# Mutating a minibinder against a fungal cytoplasmic protein

The target was a cytoplasmic protein from fungi, with this sequence: MSSAPVPEYNPQHEENHQILGSERNPITNATLTIRIIKSFEFRTQKSMVLKGINLELITVNELMNLVREEVKKQSGYKPYRTLVLDTMKLYTVAHGHKTTNLIINLDHDEWILDPTKTLKEIGAQNETEISFFNRESYDKFKANPEIKWD

The starting minibinder had this sequence: EAAFDPENYILNVDVFYDDEEGRYLVTIQIRDKKTGRIVWEKEKYTSNINGVIYIPAPPGGQEKRSFRQEGVLVTITYDPEKEEFIITLRR

The two are predicted to dock like this:
Amino acid sequence: MSSAPVPEYNPQHEENHQILGSERNPITNATLTIRIIKSFEFRTQKSMVLKGINLELITVNELMNLVREEVKKQSGYKPYRTLVLDTMKLYTVAHGHKTTNLIINLDHDEWILDPTKTLKEIGAQNETEISFFNRESYDKFKANPEIKWD
Amino acid sequence: EAAFDPENYILNVDVFYDDEEGRYLVTIQIRDKKTGRIVWEKEKYTSNINGVIYIPAPPGGQEKRSFRQEGVLVTITYDPEKEEFIITLRR
């Protein structure tokens, strides 16, 4: 059960700060939120929470495979099963909203993750959020960011 | 009571044809502009691509919006008295 207050307007939103200060998931037993992006122009996404992740051992590529398998298994992800999910990027809420697309920051290409690195090596921590998407779609949208539904 | 504020929230819509069900799945999401996170979501199937769908909504909906997605014209309006989204699909 939730051990921290649920934010207003958040039937599926996770807290952006720690839920309990007296108990923390260690780096070897972390919780991650994967933001699976279907469409940049329509801003369609679904988040997946993964628990019990050892950030010292799992690589970005292994995390991608884990998420792909979960998308195939869970019924709520049926619209996401035809996506070619090949790229992960750290998600951060910068000071203010400086991007034209609120689901992903379109600059800072250095936040795109190297598939061969462990999550610890790329700087992930407990409660880290990571976007997962198709690189070609991202590059096309970045070149001509037109929001279809705003 | 908290209300949906269009200046701080945006409405996202997806129309997906589910070939296993032989129907369209319509997904409506409300995104917080400050955090980029989805704070509300509802889904509903429809067999009628040229029909009207009603989906319960939180208070403070958006103005009427229209767009074309995959050959379907989608129109969404918010009825504040019934607290529903009214979605019209036209192919």

All structures and binding changes described here were predicted by computation, not measured.

## The binder's first and fifth strands

The first mutant changed F to V at position 16, on the binder's first strand, where the phenyl ring had rested against target K78 and P79. This mutant was dropped, with far worse predicted binding than the starting design. It could not be placed reliably on the target. A ring can cover both a proline and the hydrocarbon stem of a lysine, and valine was probably too short to do so. The starting design remained the parent, the best design so far and the base for the next mutation.

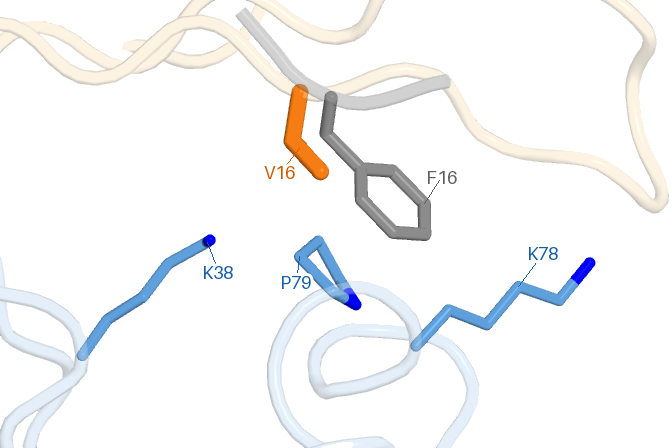
F to V at position 16, laid onto the parent's pose, with the old side chain gray, the new one orange, and target K38, K78 and P79 blue. Dashes in these pictures mark polar contacts in a single prediction; the discussion ignores those that don't recur across predictions.

On the fifth strand, Q to W at position 69 replaced a glutamine that lay against target F42. Predicted affinity stayed about the same, and the parent was retained. The tryptophan found no lasting partner, and binder N12 lost its hydrogen bond to the backbone of target R43. Placing one aromatic residue near another did not ensure that they would stack.

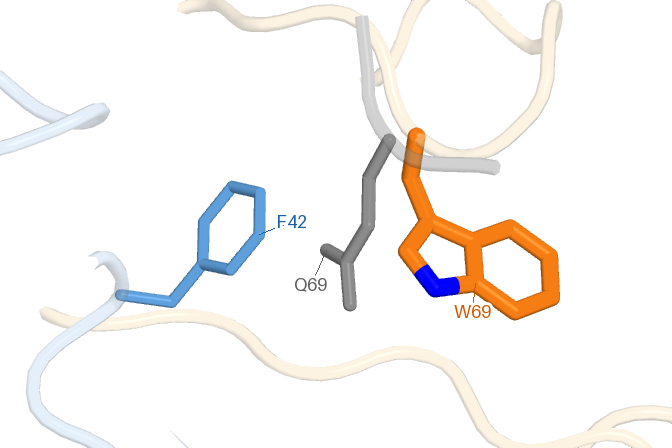
Q to W at position 69, with target F42.

## The third strand, facing target E129 and K46

R to H at position 37 altered a third-strand residue that formed a salt bridge with target E129. Built into the parent, the mutation preserved predicted binding and was not carried forward. The histidine lay against E129 and hydrogen-bonded to it, suggesting that a polar contact could stand in for the salt bridge.

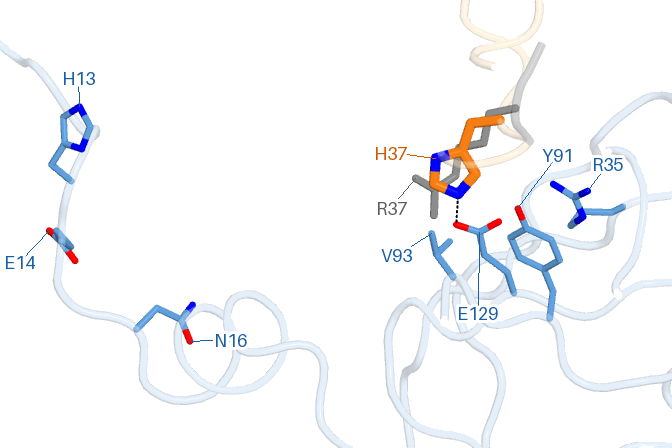
R to H at position 37, with target residues including R35, Y91, V93 and E129.

Farther along that strand, E to R at position 41 replaced a glutamate that only grazed target K46. This mutant was a keeper, predicted to bind better, and became the parent. The arginine hydrogen-bonded to the backbone of target Q45 and lay alongside K46. Those contacts apparently outweighed the cost of bringing two positive charges together, so charge alone would have been a poor guide.

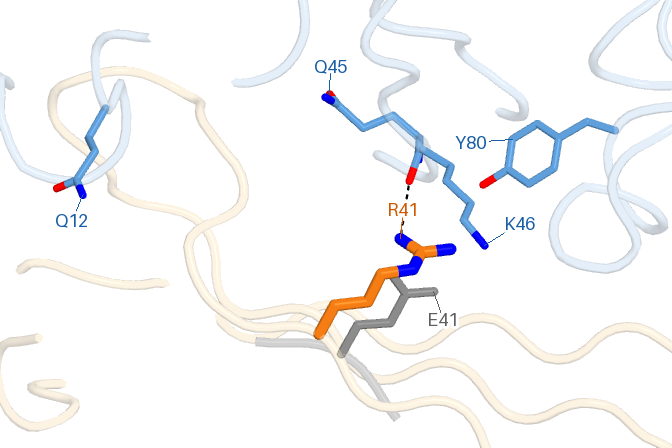
E to R at position 41, with target Q12, Q45, K46 and Y80.

## The sheet around target K38 and F42

V to A at position 13 trimmed a first-strand residue that had no stable contact with the target. Predicted affinity fell sharply, no dependable bound structure emerged, and the mutation was discarded. Interface contacts did not explain this. Valine favors strands more than alanine does and may have supported the binder's own fold.

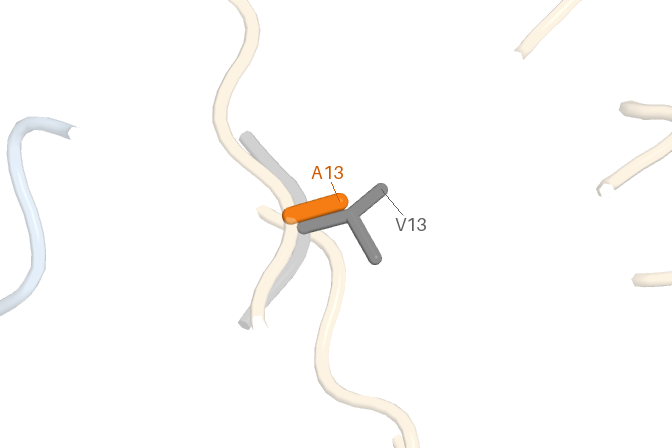
V to A at position 13, superimposed on the parent's pose.

F to D at position 67 exchanged a fifth-strand ring that nestled against target F42 and W149. In the parent background, the mutation greatly loosened predicted binding and was rejected. The mutant's position on the target became uncertain. A small, charged side chain that prefers water was probably a poor partner for two aromatic rings.

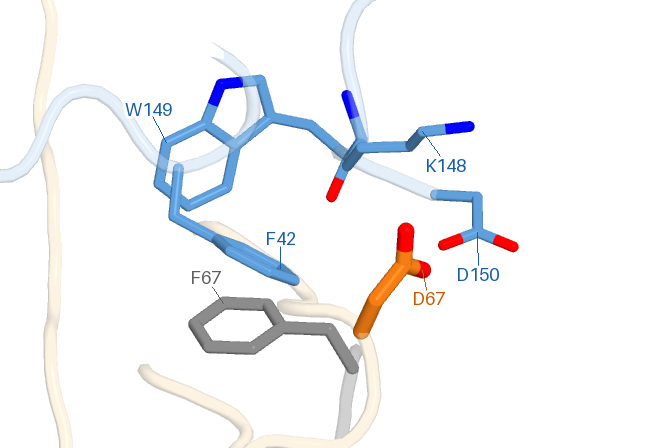
F to D at position 67, laid onto the parent's pose beside target F42, K148, W149 and D150.

The next mutant combined D to S at position 14 with Q to E at position 29. Binder D14, on the first strand, formed a salt bridge with target K38 and touched T44, while Q29, on the second, brushed target R43, T44 and Q45. The pair was dropped, as computed binding was far worse. No reliable complex was predicted. Losing the salt bridge or adding an unpaired charge could have been responsible, but neither mutation was tried alone.

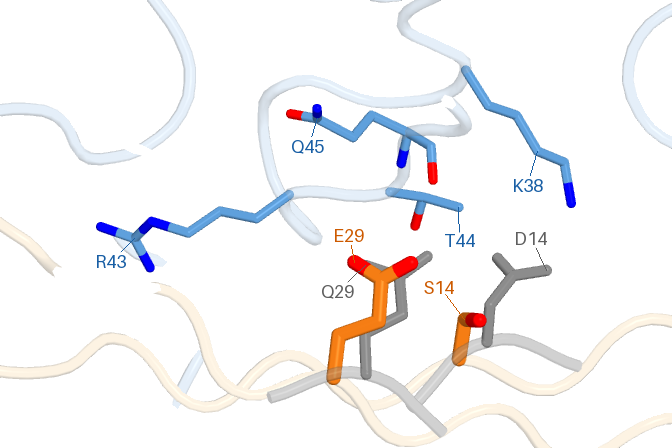
D to S at position 14 and Q to E at position 29, overlaid on the parent's pose with target K38, R43, T44 and Q45.

V to A at position 15 shortened a first-strand residue that made only glancing contact with target K38. Modelled affinity decreased steeply, leaving no convincing bound arrangement, and the parent stood. So slight a contact hardly explained the loss. As at position 13, valine may have steadied the strand that presented binder D14 and F16.

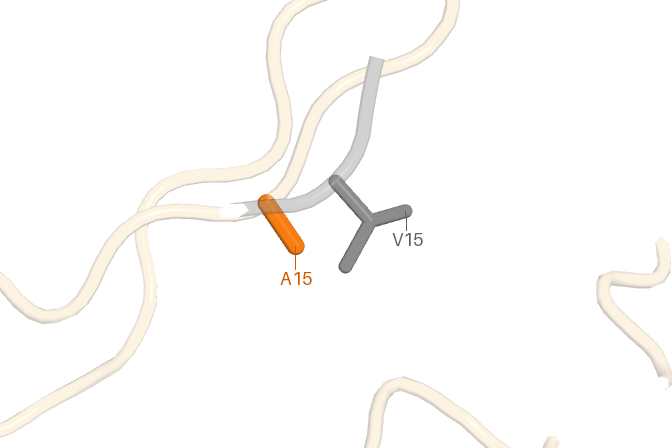
V to A at position 15, placed on the parent's pose.

## Side chains near target E129, W149 and Q45

R to L at position 37 revisited the arginine that leaned on target E129 and paired with its charge. Introduced into the parent, the mutation severely weakened predicted binding and was set aside. The mutant had no well-defined placement. Leucine, unlike arginine or histidine, has no side-chain hydrogen bond to offer, so the likely requirement here was a polar partner for the carboxylate.

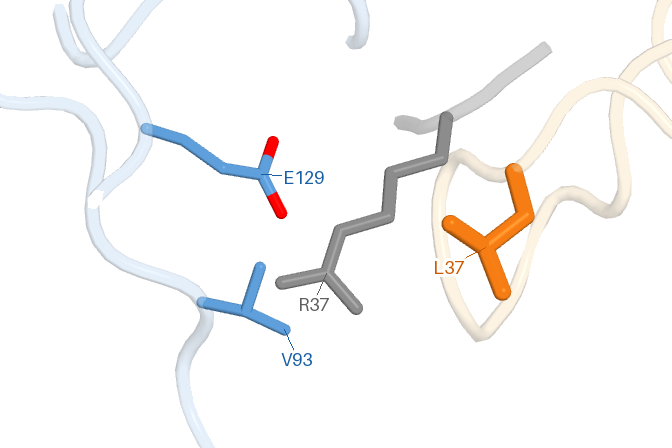
R to L at position 37, laid onto the parent's pose near target V93 and E129.

On the fifth strand, R to A at position 65 cut back a side chain that rested on target W149. The prediction was no real gain or loss, and the parent kept its arginine. Alanine still touched W149, which suggested that this contact needed neither length nor charge.

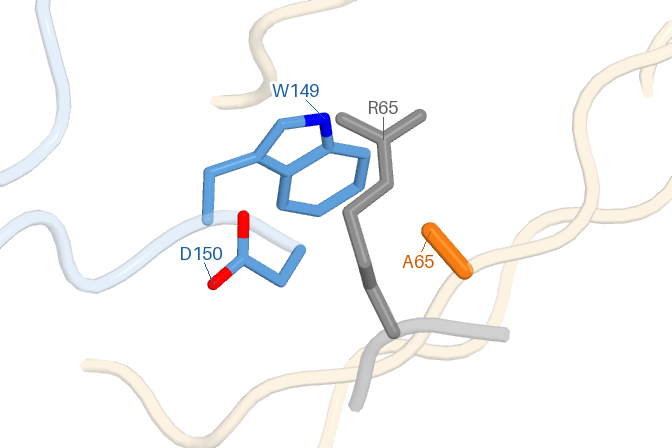
R to A at position 65, with target W149 and D150.

I to E at position 38 put a charge on the third strand, where isoleucine had contacted target Q45. Predicted affinity increased, and this mutant, which also carried R41, became the parent. The glutamate made no persistent target contact, so direct interactions did not explain the gain. It may have suited a water-exposed site or offset the nearby binder arginines.

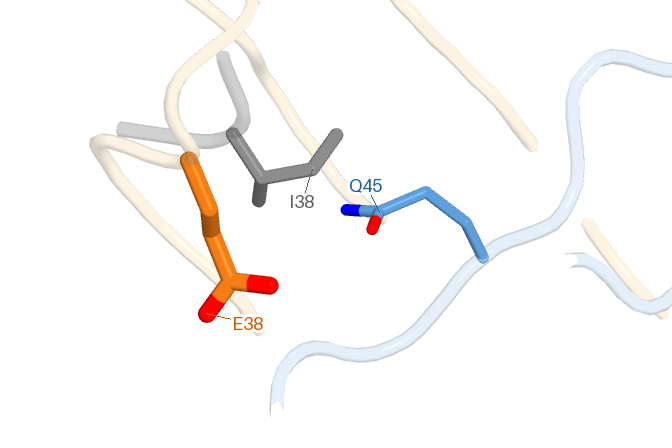
I to E at position 38, with target Q45.

## Around the target's lysines and arginines

E to R at position 20 reversed the charge of a binder loop residue that formed a salt bridge with target K78. Added to the parent, the mutation greatly loosened modelled binding and was not kept. No trustworthy complex resulted, plausibly because attraction to the lysine had become repulsion.

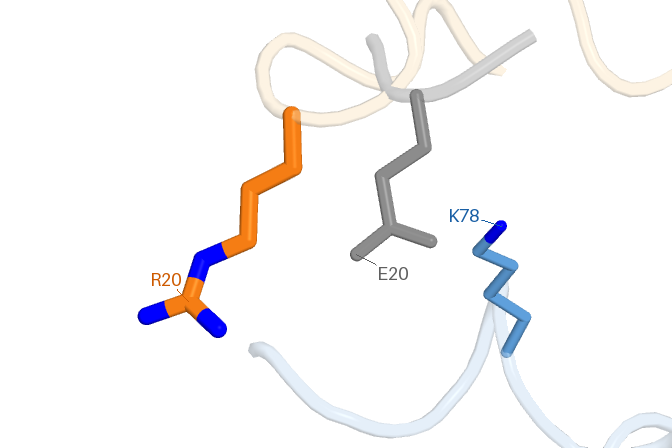
E to R at position 20, superimposed on the parent's pose beside target K78.

Another mutant paired N to D at position 12 with R to Y at position 41. On the first strand, binder N12 hydrogen-bonded to the backbone of target F42 and R43 and touched R43 and W149. Binder R41 bonded to the backbone of target Q45 and lay along K46. This mutant was dropped, with far worse predicted binding.

The binder shifted on the target. Its D12 still touched target R43 and gained a salt bridge to it, but made neither backbone bond. Its Y41 merely skimmed target G76, and its E43 lost a salt bridge to target K46. The backbone bonds may have kept the chains aligned, although the blame could not be divided between the mutations.

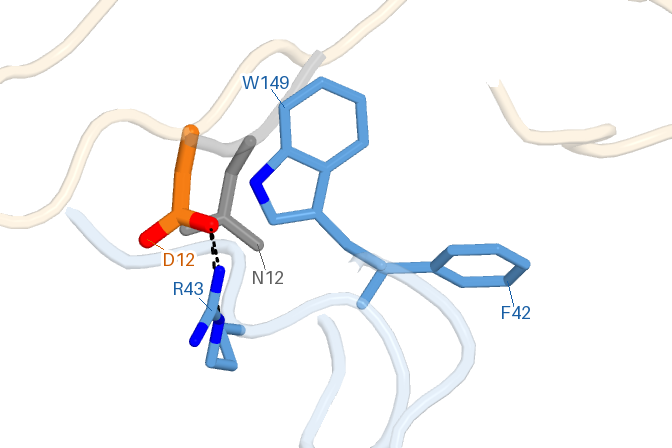
N to D at position 12 in the double mutant, with target F42, R43 and W149.

E to R at position 43 changed the binder's third-strand glutamate that paired with target K46. Computed affinity decreased greatly, and the parent was unchanged. The mutant could not be positioned with confidence. Repulsion from K46 or the added bulk may have mattered more than the missing salt bridge. At position 41, the same substitution had brought a backbone hydrogen bond, and perhaps no such compensation was available here.

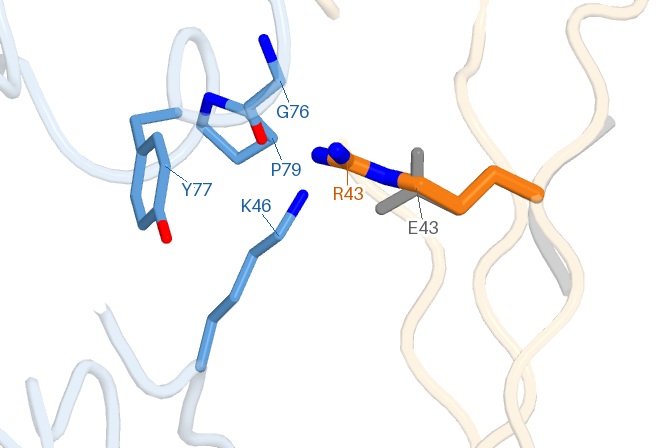
E to R at position 43, overlaid on the parent's pose with target K46, G76, Y77 and P79.

R to I at position 31 came together with K to Q at position 64. Binder R31, on the second strand, touched target Q45 and sat near the positive charge of target R35, while binder K64, on the fifth, had no regular target contact. Engineered into the parent, the pair tightened predicted binding and was carried forward.

Binder I31 kept the contact with target Q45, and Q64 still had no steady partner. Elsewhere, binder N12 gained contact with target T44, and binder G36 formed a backbone hydrogen bond to target Q45. Binder R37 no longer pressed against target E129, though their salt bridge survived, and binder E43 lost its bridge to target K46. Relief of repulsion near target R35 was a plausible cause of the gain, but neither mutation was tested separately.

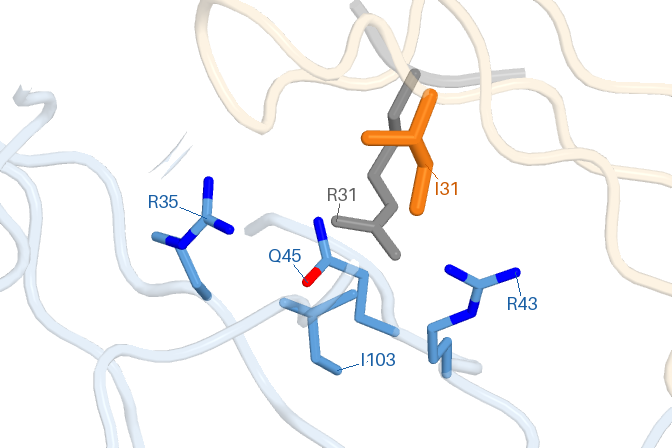
R to I at position 31 in the double mutant, with target R35, R43, Q45 and I103.

## The interface as a whole

That mutant was the best design overall, with a confidently modelled interface and far better predicted binding than the start. It carried R to I at position 31, I to E at position 38, E to R at position 41 and K to Q at position 64.

Its sequence was: EAAFDPENYILNVDVFYDDEEGRYLVTIQIIDKKTGREVWRKEKYTSNINGVIYIPAPPGGQEQRSFRQEGVLVTITYDPEKEEFIITLRR

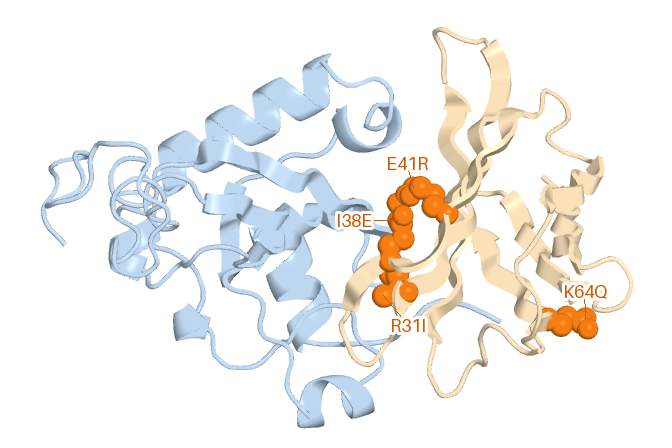
The whole final complex, with the target pale blue, the binder pale orange, and side chains that differ from the start as orange spheres.

The predictions favored aromatic rings at two binder positions: F16 against target K78 and P79, and F67 against target F42 and W149. They favored an acid at position 20 for target K78, and a hydrogen-bond donor, arginine or histidine, at 37 for target E129. Binder D14 and D18 also paired with target lysines, though their separate contributions were untested.

Along the target backbone at R43 and Q45, the favored design offered hydrogen bonds from N12, Q29, G36 and R41. The predictions also preferred valines at binder positions 13 and 15, glutamate at 38 and, taken together, uncharged residues at 31 and 64. Positions 65 and 69 each tolerated the one substitution tried. The changes to avoid were replacing either ring with a small side chain, trimming those valines, putting a nonpolar residue at 37, and reversing the charge at 20 or 43.